# Nanobody design against an archaeal thioesterase superfamily protein

The target is a thioesterase superfamily protein from a Euryarchaeota archaeon: MRLDHDLVSSVLKTDGFLRSFKLLGSTIKHDSVQIVIELTDNLLRVGSIMNGGAIATIIDFAGGLAVMNDESVLNEVTTNLSIQYISPVSKGPVTVDAKVLKRGKTISFVQIDIHDADHVLCATALGTWFIFR

The starting nanobody, numbered sequentially rather than by an antibody scheme, is: QVQLQESGGGLVQAGGSLRLSCAASGTTSDDYWTGWYRQAPGKQREWVAGIDAGSNAFYADFVKGRFTISRDNAKNTVFLQMNSLKPEDTAVYYCNRLEFPPSDDGAPWGKGTQVTVSS

Modelled complex:
């Protein structure tokens, strides 16, 4: 699949689970994807910081996008995410950076980082995706 | 090495207009996201508007419909056209950009440009 901003926007709007995320921009390269999202009230937990589950969800989405930005890939499924929650996310916009570390034939490896509005690294993840060709 | 300079602020009556500029120097590419932010005295800095490398524009709910963000890559400049200004828009306005690929240091915040809206 060839990924572009319109496709990223379309997936967020039409997905039953992901449409709660408000996209504020994207930058797409061959092996990396950056998306910017608004930190809206529906993403907050008690204590007015971003819900850890919401962080995990946007990490999984960004990693999947980076994997899908390959014309030989038909589909993908997440097989593992390891997330370090380093600092609370209390101020948006939130930046999500996915960098493909390796495009294997059946498994792809992606690093995903989360930054807050002050460019503080708030979470980092390593994940793996199974590839359908 | 990218340095950003805000300009275009000033004193204006409610209902008036201003055009803010965010000029970049030391730039390496057009492949960046730029945000406008504002900070009123005693308040936290808040996001106002953003524009990505593809010139897709985005706005916080409180300013949508009154402000227009745009970019001119030939001038390495991002603009914020502010119309129908209200006293609550009074703040120092800052721009900042997301480097691609990201860096640990991020872009430093500049001095900003003061916008004052009188009733």
């Amino acid at each position: 699949m060839r990924l572009d901003h319109d496709l990223v926007s379309s997936v967020l709007k039409t997905d039953g689970f992901l449409r709660s995320f408000k996209l504020l921009g994207s930058t797409i390269k061959h092996d990396s994807v950056q998306i910017v999202i608004e930190l809206t009230d529906n993403l907050l937990r008690v204590g007015s910081i971003m819900n850890g589950g919401a962080i995990a969800t946007i990490i999984d989405f960004a990693g999947g996008l980076a994997v899908m930005n390959d014309e030989s890939v038909l589909n993908e499924v997440t097989t593992n995410l390891s997330i370090q929650y380093i600092s609370p996310v209390s101020k948006g916009p939130v930046t999500v950076d996915a960098k493909v570390l390796k495009r294997g034939k059946t498994i792809s490896f992606v690093q995903i980082d989360i930054h807050d509005a002050d460019h503080v690294l708030c979470a980092t993840a390593l994940g793996t995706w199974f590839i359908f060709r | 090495q990218v340095q950003l300079q805000e300009s275009g602020g000033g004193l204006v009556q409610a209902g008036g207009s201003l055009r803010l500029s965010c000029a970049a120097s030391g730039t390496t590419s057009d492949d960046y996201w730029t945000g406008w932010y504002r900070q009123a005295p005693g308040k936290q800095r808040e996001w106002v508007a953003g524009i990505d490398a593809g010139s897709n524009a985005f706005y916080a709910d409180f300013v949508k419909g009154r402000f227009t963000i745009s970019r001119d890559n030939a001038k390495n400049t991002v603009f914020l056209q502010m119309n129908s200004l209200k006293p609550e828009d009074t703040a120092v306005y800052y721009c900042n950009r997301l480097e691609f690929p990201p860096s640990d240091d991020g872009a430093p915040w500049g001095k900003g440009t003061q916008v004052t809206v009188s009733s």

All structures and outcomes here are computed predictions, untested by experiment.

## CDR2 and the target's L23–S26 stretch

The first step is N56D/F58W, where the binder's N56 touches the target's H5 and F58 lies against target L23, L24 and G25. The pair is worth a look because it sharply impairs predicted binding, so the starting design remains the current lead. No reliable complex emerges, and either added charge or added bulk could be responsible.

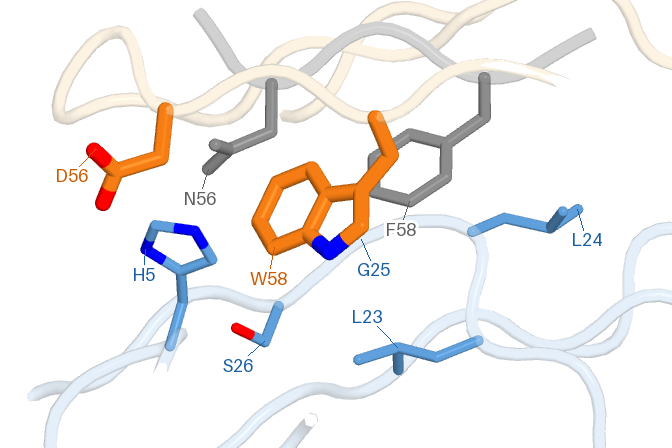
Binder swaps F58W/N56D beside target H5 and L23–S26, with old side chains gray, new ones orange and target residues blue. Only one of the repeated predictions is pictured each time, with dashes for its possible hydrogen bonds; a bond that most other predictions lack is treated as absent in the text.

Next is D52S/F100Y. Binder D52 touches target G25 and hydrogen-bonds to the S26 backbone, while CDR3's F100 rests on target T27, K29, S32 and Q34. The variant is predicted to perform far worse than the current lead. Its placement is uncertain, though the shorter serine may miss the S26 backbone.

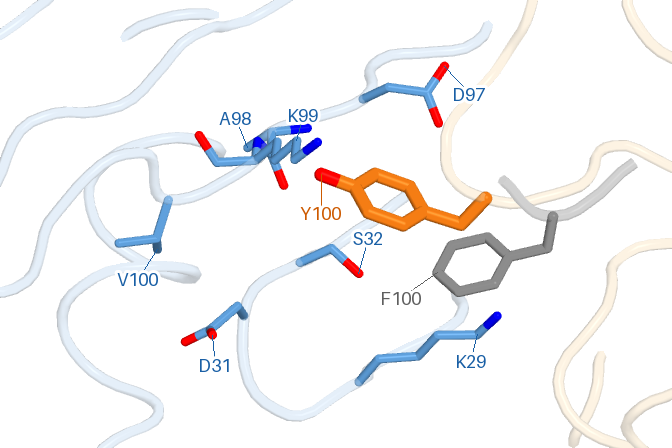
Binder swap F100Y near target K29, S32 and D97.

## CDR3 and the target's Q34, T95 and H119

L98P/F100L replaces the binder's L98, which touches target Q34 and T95, and the neighbouring F100 ring. In a word, the prediction is worse, and by a lot. No dependable pose results; proline restricts the backbone and leucine lacks a flat face, so either could unsettle the loop.

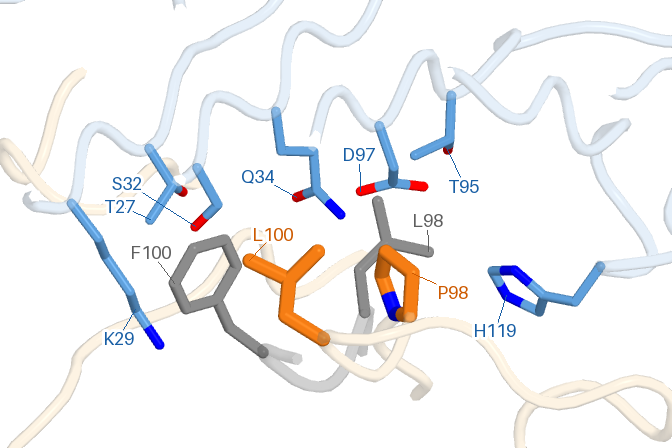
Binder swaps F100L/L98P among target T27, K29, Q34 and T95.

T34Q/L98Y/F100P/A107P revisits those positions, adding binder T34, which has no steady target contact, and A107, which grazes target H119. The binder is predicted to hold the target less firmly. Its Y98 reaches target T95, H119 and the A117 backbone, while P100 bonds to K29 through its backbone but loses S32. Giving up the F100 ring may outweigh the gains.

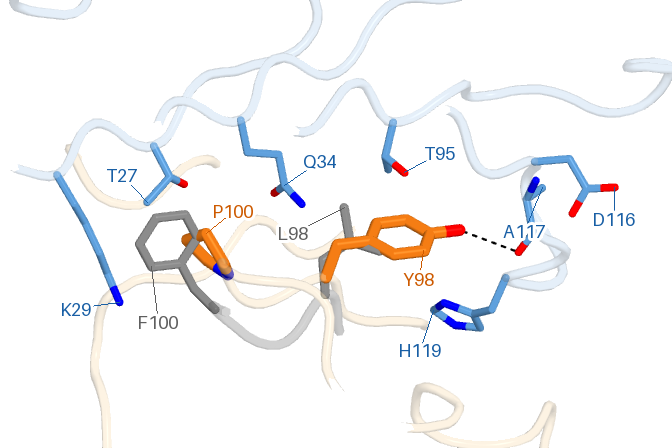
Binder swaps L98Y/F100P near target K29, Q34, T95 and A117.

L98R/A107P changes only the leucine against target Q34 and T95 and the alanine near target H119. It is worth a look because it greatly improves predicted binding, and it becomes the current lead. Binder R98 lies along target T95, A117 and H119, hydrogen-bonding to H119 and the D116 and A117 backbone, while the P107 backbone also bonds to H119. Arginine's long reach and hydrogen-bond donors plausibly suit these backbone carbonyls, and proline may steady the loop, but the swaps share the credit.

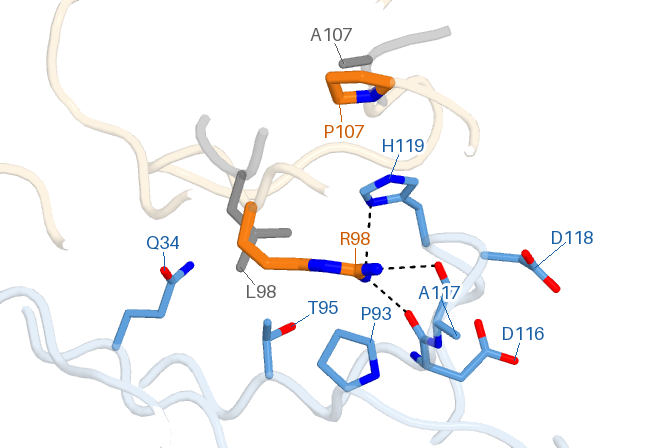
Binder swaps L98R/A107P beside target T95, D116, A117 and H119.

D52I/F58Q/N96I/R98L alters that arginine, binder D52 against target S26, F58 against target H5 and L23–G25, and N96, which skims target P93, A117 and H119. Predicted performance falls far below the current lead's. No convincing complex forms, perhaps because leucine cannot replace arginine's hydrogen bonds while CDR2 also loses its ring.

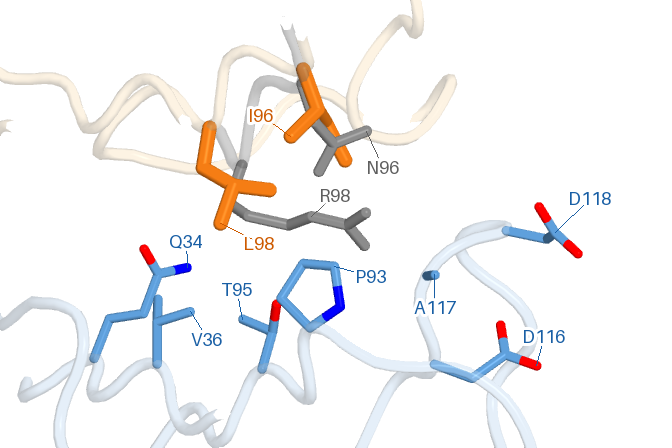
Binder swaps R98L/N96I near target P93, T95, D116 and A117.

D31W/F58L/R98L/S103H again replaces binder F58 and R98, along with D31, salt-bridged to target K29, and S103, which brushes target H119. The short verdict is much worse predicted binding. The pose is unresolved, and losing the salt bridge, ring and arginine together leaves the cause open.

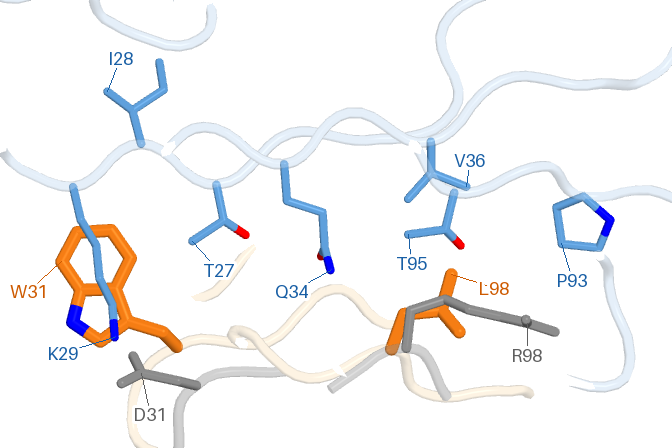
Binder swaps R98L/D31W near target T27, K29 and T95.

## CDR1, CDR2 and the target's L24–K29 edge

In A53L/N56T, binder A53 starts just within reach of target T27, and N56 touches target H5. The predicted hold on the target loosens. Binder L53 now rests against T27 and T56 keeps H5, so the contacts do not explain the decline.

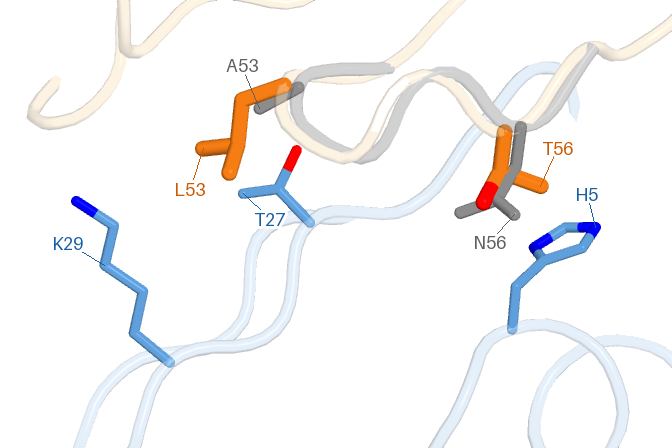
Binder swaps A53L/N56T near target H5, T27 and K29.

G50F/D52T/N96Y/D104Q changes binder D52, against target S26, and some marginal contacts: G50 with target L24, N96 with P93, A117 and H119, and D104 with H115 and H119. The set is worth a look because it badly impairs predicted binding. No trustworthy pose emerges, and large rings may simply lack room at binder positions 50 and 96.

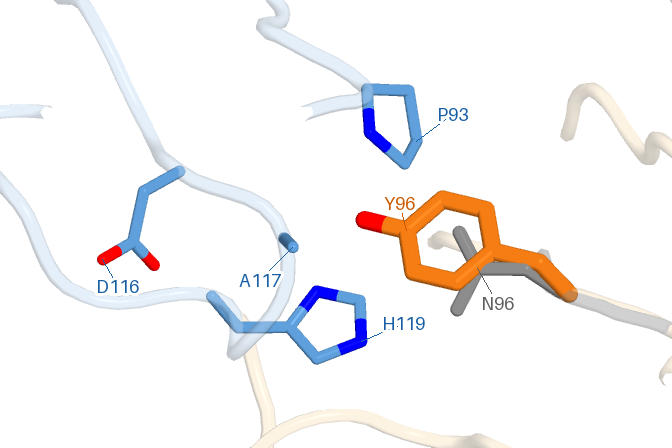
Binder swap N96Y, laid onto the earlier design's pose, near target P93, A117 and H119.

Next comes W33F/D52N/F100N/P108N. Binder W33 hydrogen-bonds to the target's L24 backbone and touches L24, V36 and P93; D52 meets S26, F100 covers the K29 patch, and P108 grazes H119. The variant is predicted to perform far worse than the current lead. Binder N52 bonds to the S26 backbone, but F33, lacking tryptophan's ring NH, loses the L24 bond, and N100 hardly reaches its patch. Those losses probably matter.

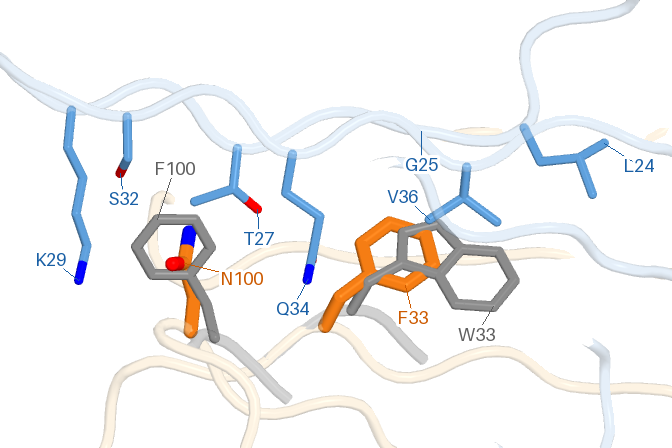
Binder swaps W33F/F100N among target L24, K29, Q34 and V36.

D31R/W33Y/A53P/G106L replaces the same tryptophan, the binder's partner for target K29, and residues skimming target T27 (A53) and H119 (G106). Summed up, the prediction is far worse. The binder finds no settled position, and repulsion between its R31 and target K29 is one possible cause.

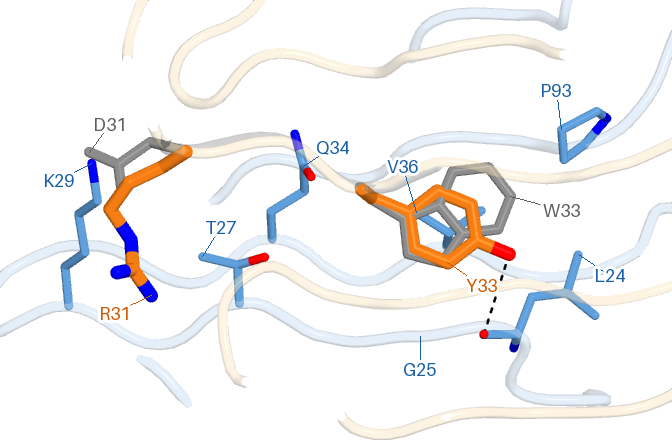
Binder swaps W33Y/D31R near target L24, K29, V36 and P93.

D31N/D52F/N56S/S103T changes the binder residues that meet target K29, S26, H5 and, faintly, H119. The binder is expected to hold the target much less firmly. Its pose is unreliable, but asparagine cannot form a salt bridge, and phenylalanine may crowd S26.

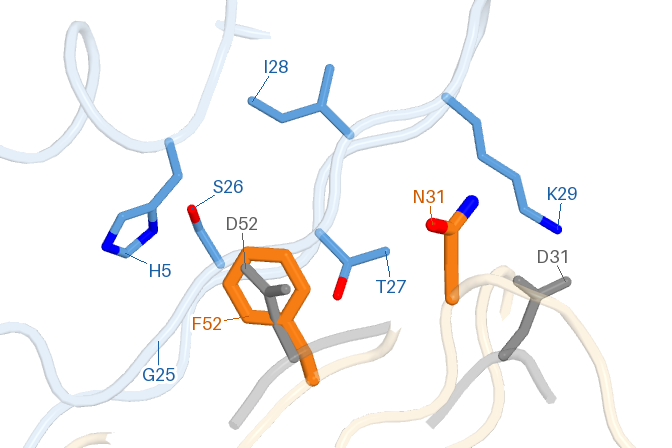
Binder swaps D52F/D31N near target G25, S26 and K29.

## The loops facing the target's H5, Q34 and H119

In F58Y/E99Y/D104N/G106S, binder F58 lies on target H5 and L23–G25, the E99 backbone bonds to target Q34, D104 skims H115 and H119, and G106 skims H119. The set is worth a look because it improves predicted binding, and it becomes the current lead. Binder Y58 keeps the ring's contacts and adds a hydrogen bond to target H5, Y99 retains the Q34 bond, and S106 settles against H119. N104 has no steady contact, and R98 loses its H119 bond. The added hydroxyls may help, though no swap is isolated.

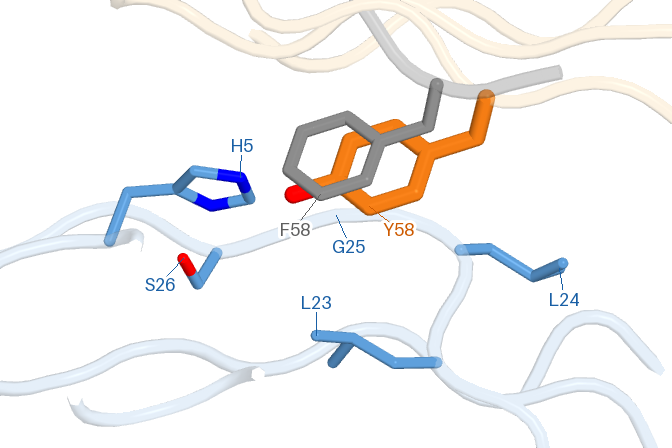
Binder swap F58Y beside target H5 and L23–S26.

G50T/D52P changes the binder glycine near target L24 and the aspartate bonded to the target's S26 backbone. The variant is predicted to fare far worse than the current lead. No credible pose remains; proline cannot supply that bond and may distort CDR2.

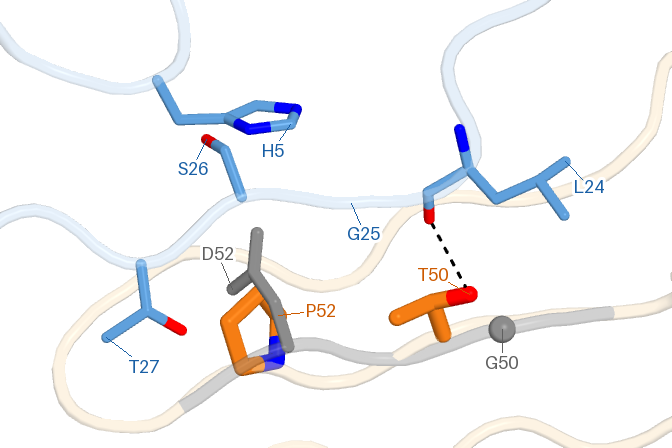
Binder swaps D52P/G50T near target L24, G25 and S26.

Y99R/S106A replaces binder Y99, whose backbone bonds to target Q34, and S106, against target H119. In brief, predicted binding is much worse. Both contacts survive and binder R98 regains its H119 bond, but R98 loses target T95 and framework W109 loses its bond to the target's A117 backbone. This suggests an indirect shift of the loop.

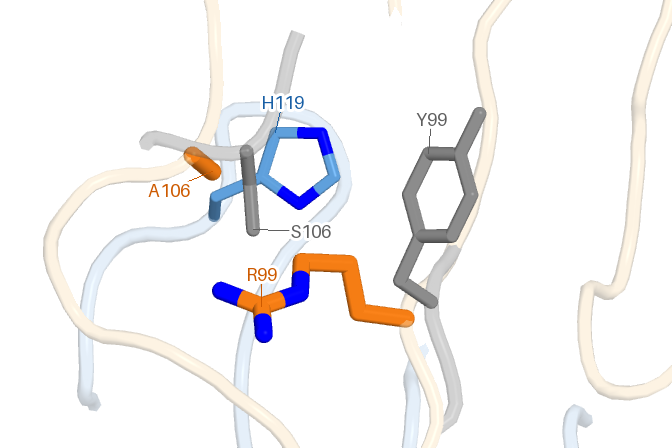
Binder swaps S106A/Y99R with target H119.

N56G/R97V/F100Y/P102L alters binder N56 at target H5, R97 grazing H119, F100 across T27, K29 and S32–Q34, and P102 against D97 and H115. The predicted grip is far weaker. Binder G56 loses H5, Y100 bonds to S32 but otherwise keeps only K29, and L102 trades D97 for T95 and H119. R98 also loses its bonds to the target's D116 and A117 backbone, so the new contacts probably come at the cost of better ones.

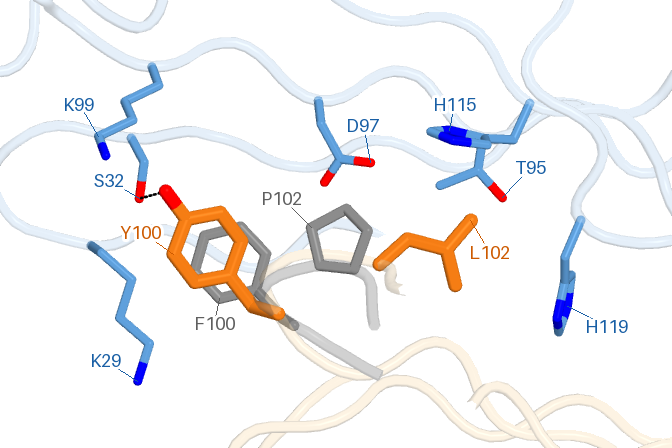
Binder swaps F100Y/P102L near target K29, S32, H115 and H119.

D52N/Y58F/F100Y/S106M changes the binder's hydrogen-bond partners for target S26 and H5, the ring over K29, and the serine against H119. It is worth a look because even these mostly conservative swaps severely impair predicted binding. The complex is too uncertain to read, although F58 necessarily lacks the hydroxyl that reached target H5.

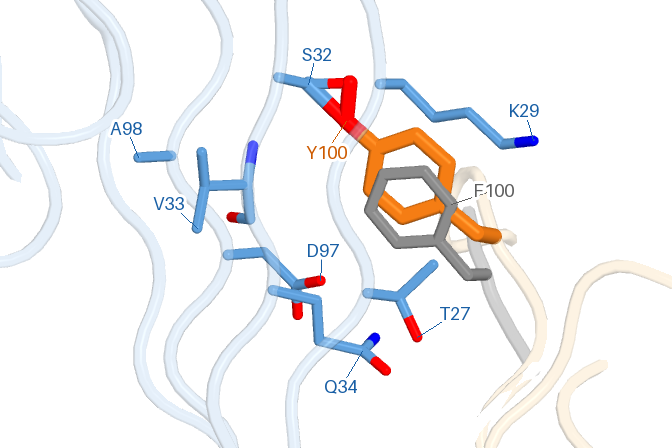
Binder swap F100Y near target T27, K29 and S32–Q34.

N96T/S106N changes binder N96, lightly touching target P93, A117 and H119, and S106, against H119. The variant is predicted to perform on par with the current lead, which stays. Binder N106 keeps H119 and T96 only grazes P93. R98 gains a bond to target T95 while some contacts with S26, A117 and H115 fade, so the changes may cancel.

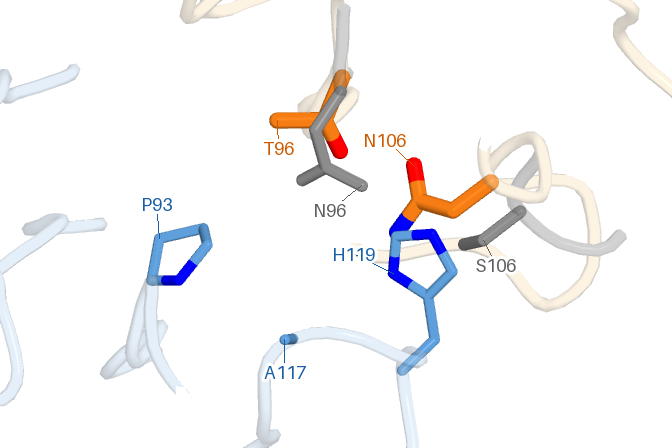
Binder swaps N96T/S106N near target P93, A117 and H119.

## What this target wants from a binder

The best design carries F58Y/L98R/E99Y/D104N/G106S/A107P and is predicted to bind far better than the start, with a confidently modelled interface: QVQLQESGGGLVQAGGSLRLSCAASGTTSDDYWTGWYRQAPGKQREWVAGIDAGSNAYYADFVKGRFTISRDNAKNTVFLQMNSLKPEDTAVYYCNRRYFPPSNDSPPWGKGTQVTVSS

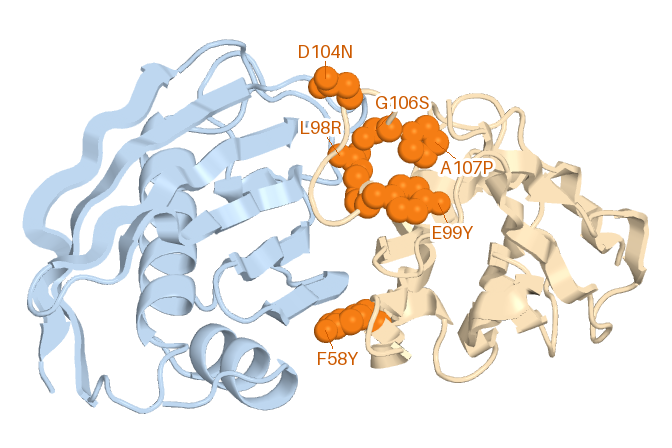
The final complex, with the target pale blue, the binder pale orange and side chains that differ from the start as orange spheres.

The predictions favor aromatic side chains over the target's L23–Q34 region: binder W33 bonding to the L24 backbone, Y58 covering L23–G25 while bonding to H5, and F100 spanning T27, K29 and S32–Q34. They also favor aspartates at binder positions 31 and 52, facing target K29 and the S26 backbone.

Around target D116–H119, they favor the long hydrogen-bond donor R98, with P107 and a small polar residue at binder position 106. Binder Y99 holds target Q34 through its backbone, while framework Y37, W47 and W109 support the interface at target P93, K22, L24, A117 and D118.

The predictions discourage replacing binder W33, D52, N56 or F100, even conservatively, and removing the D31 charge, the ring at 58 or the arginine at 98. Because every swap is tested alongside others, these preferences remain inferences from combinations.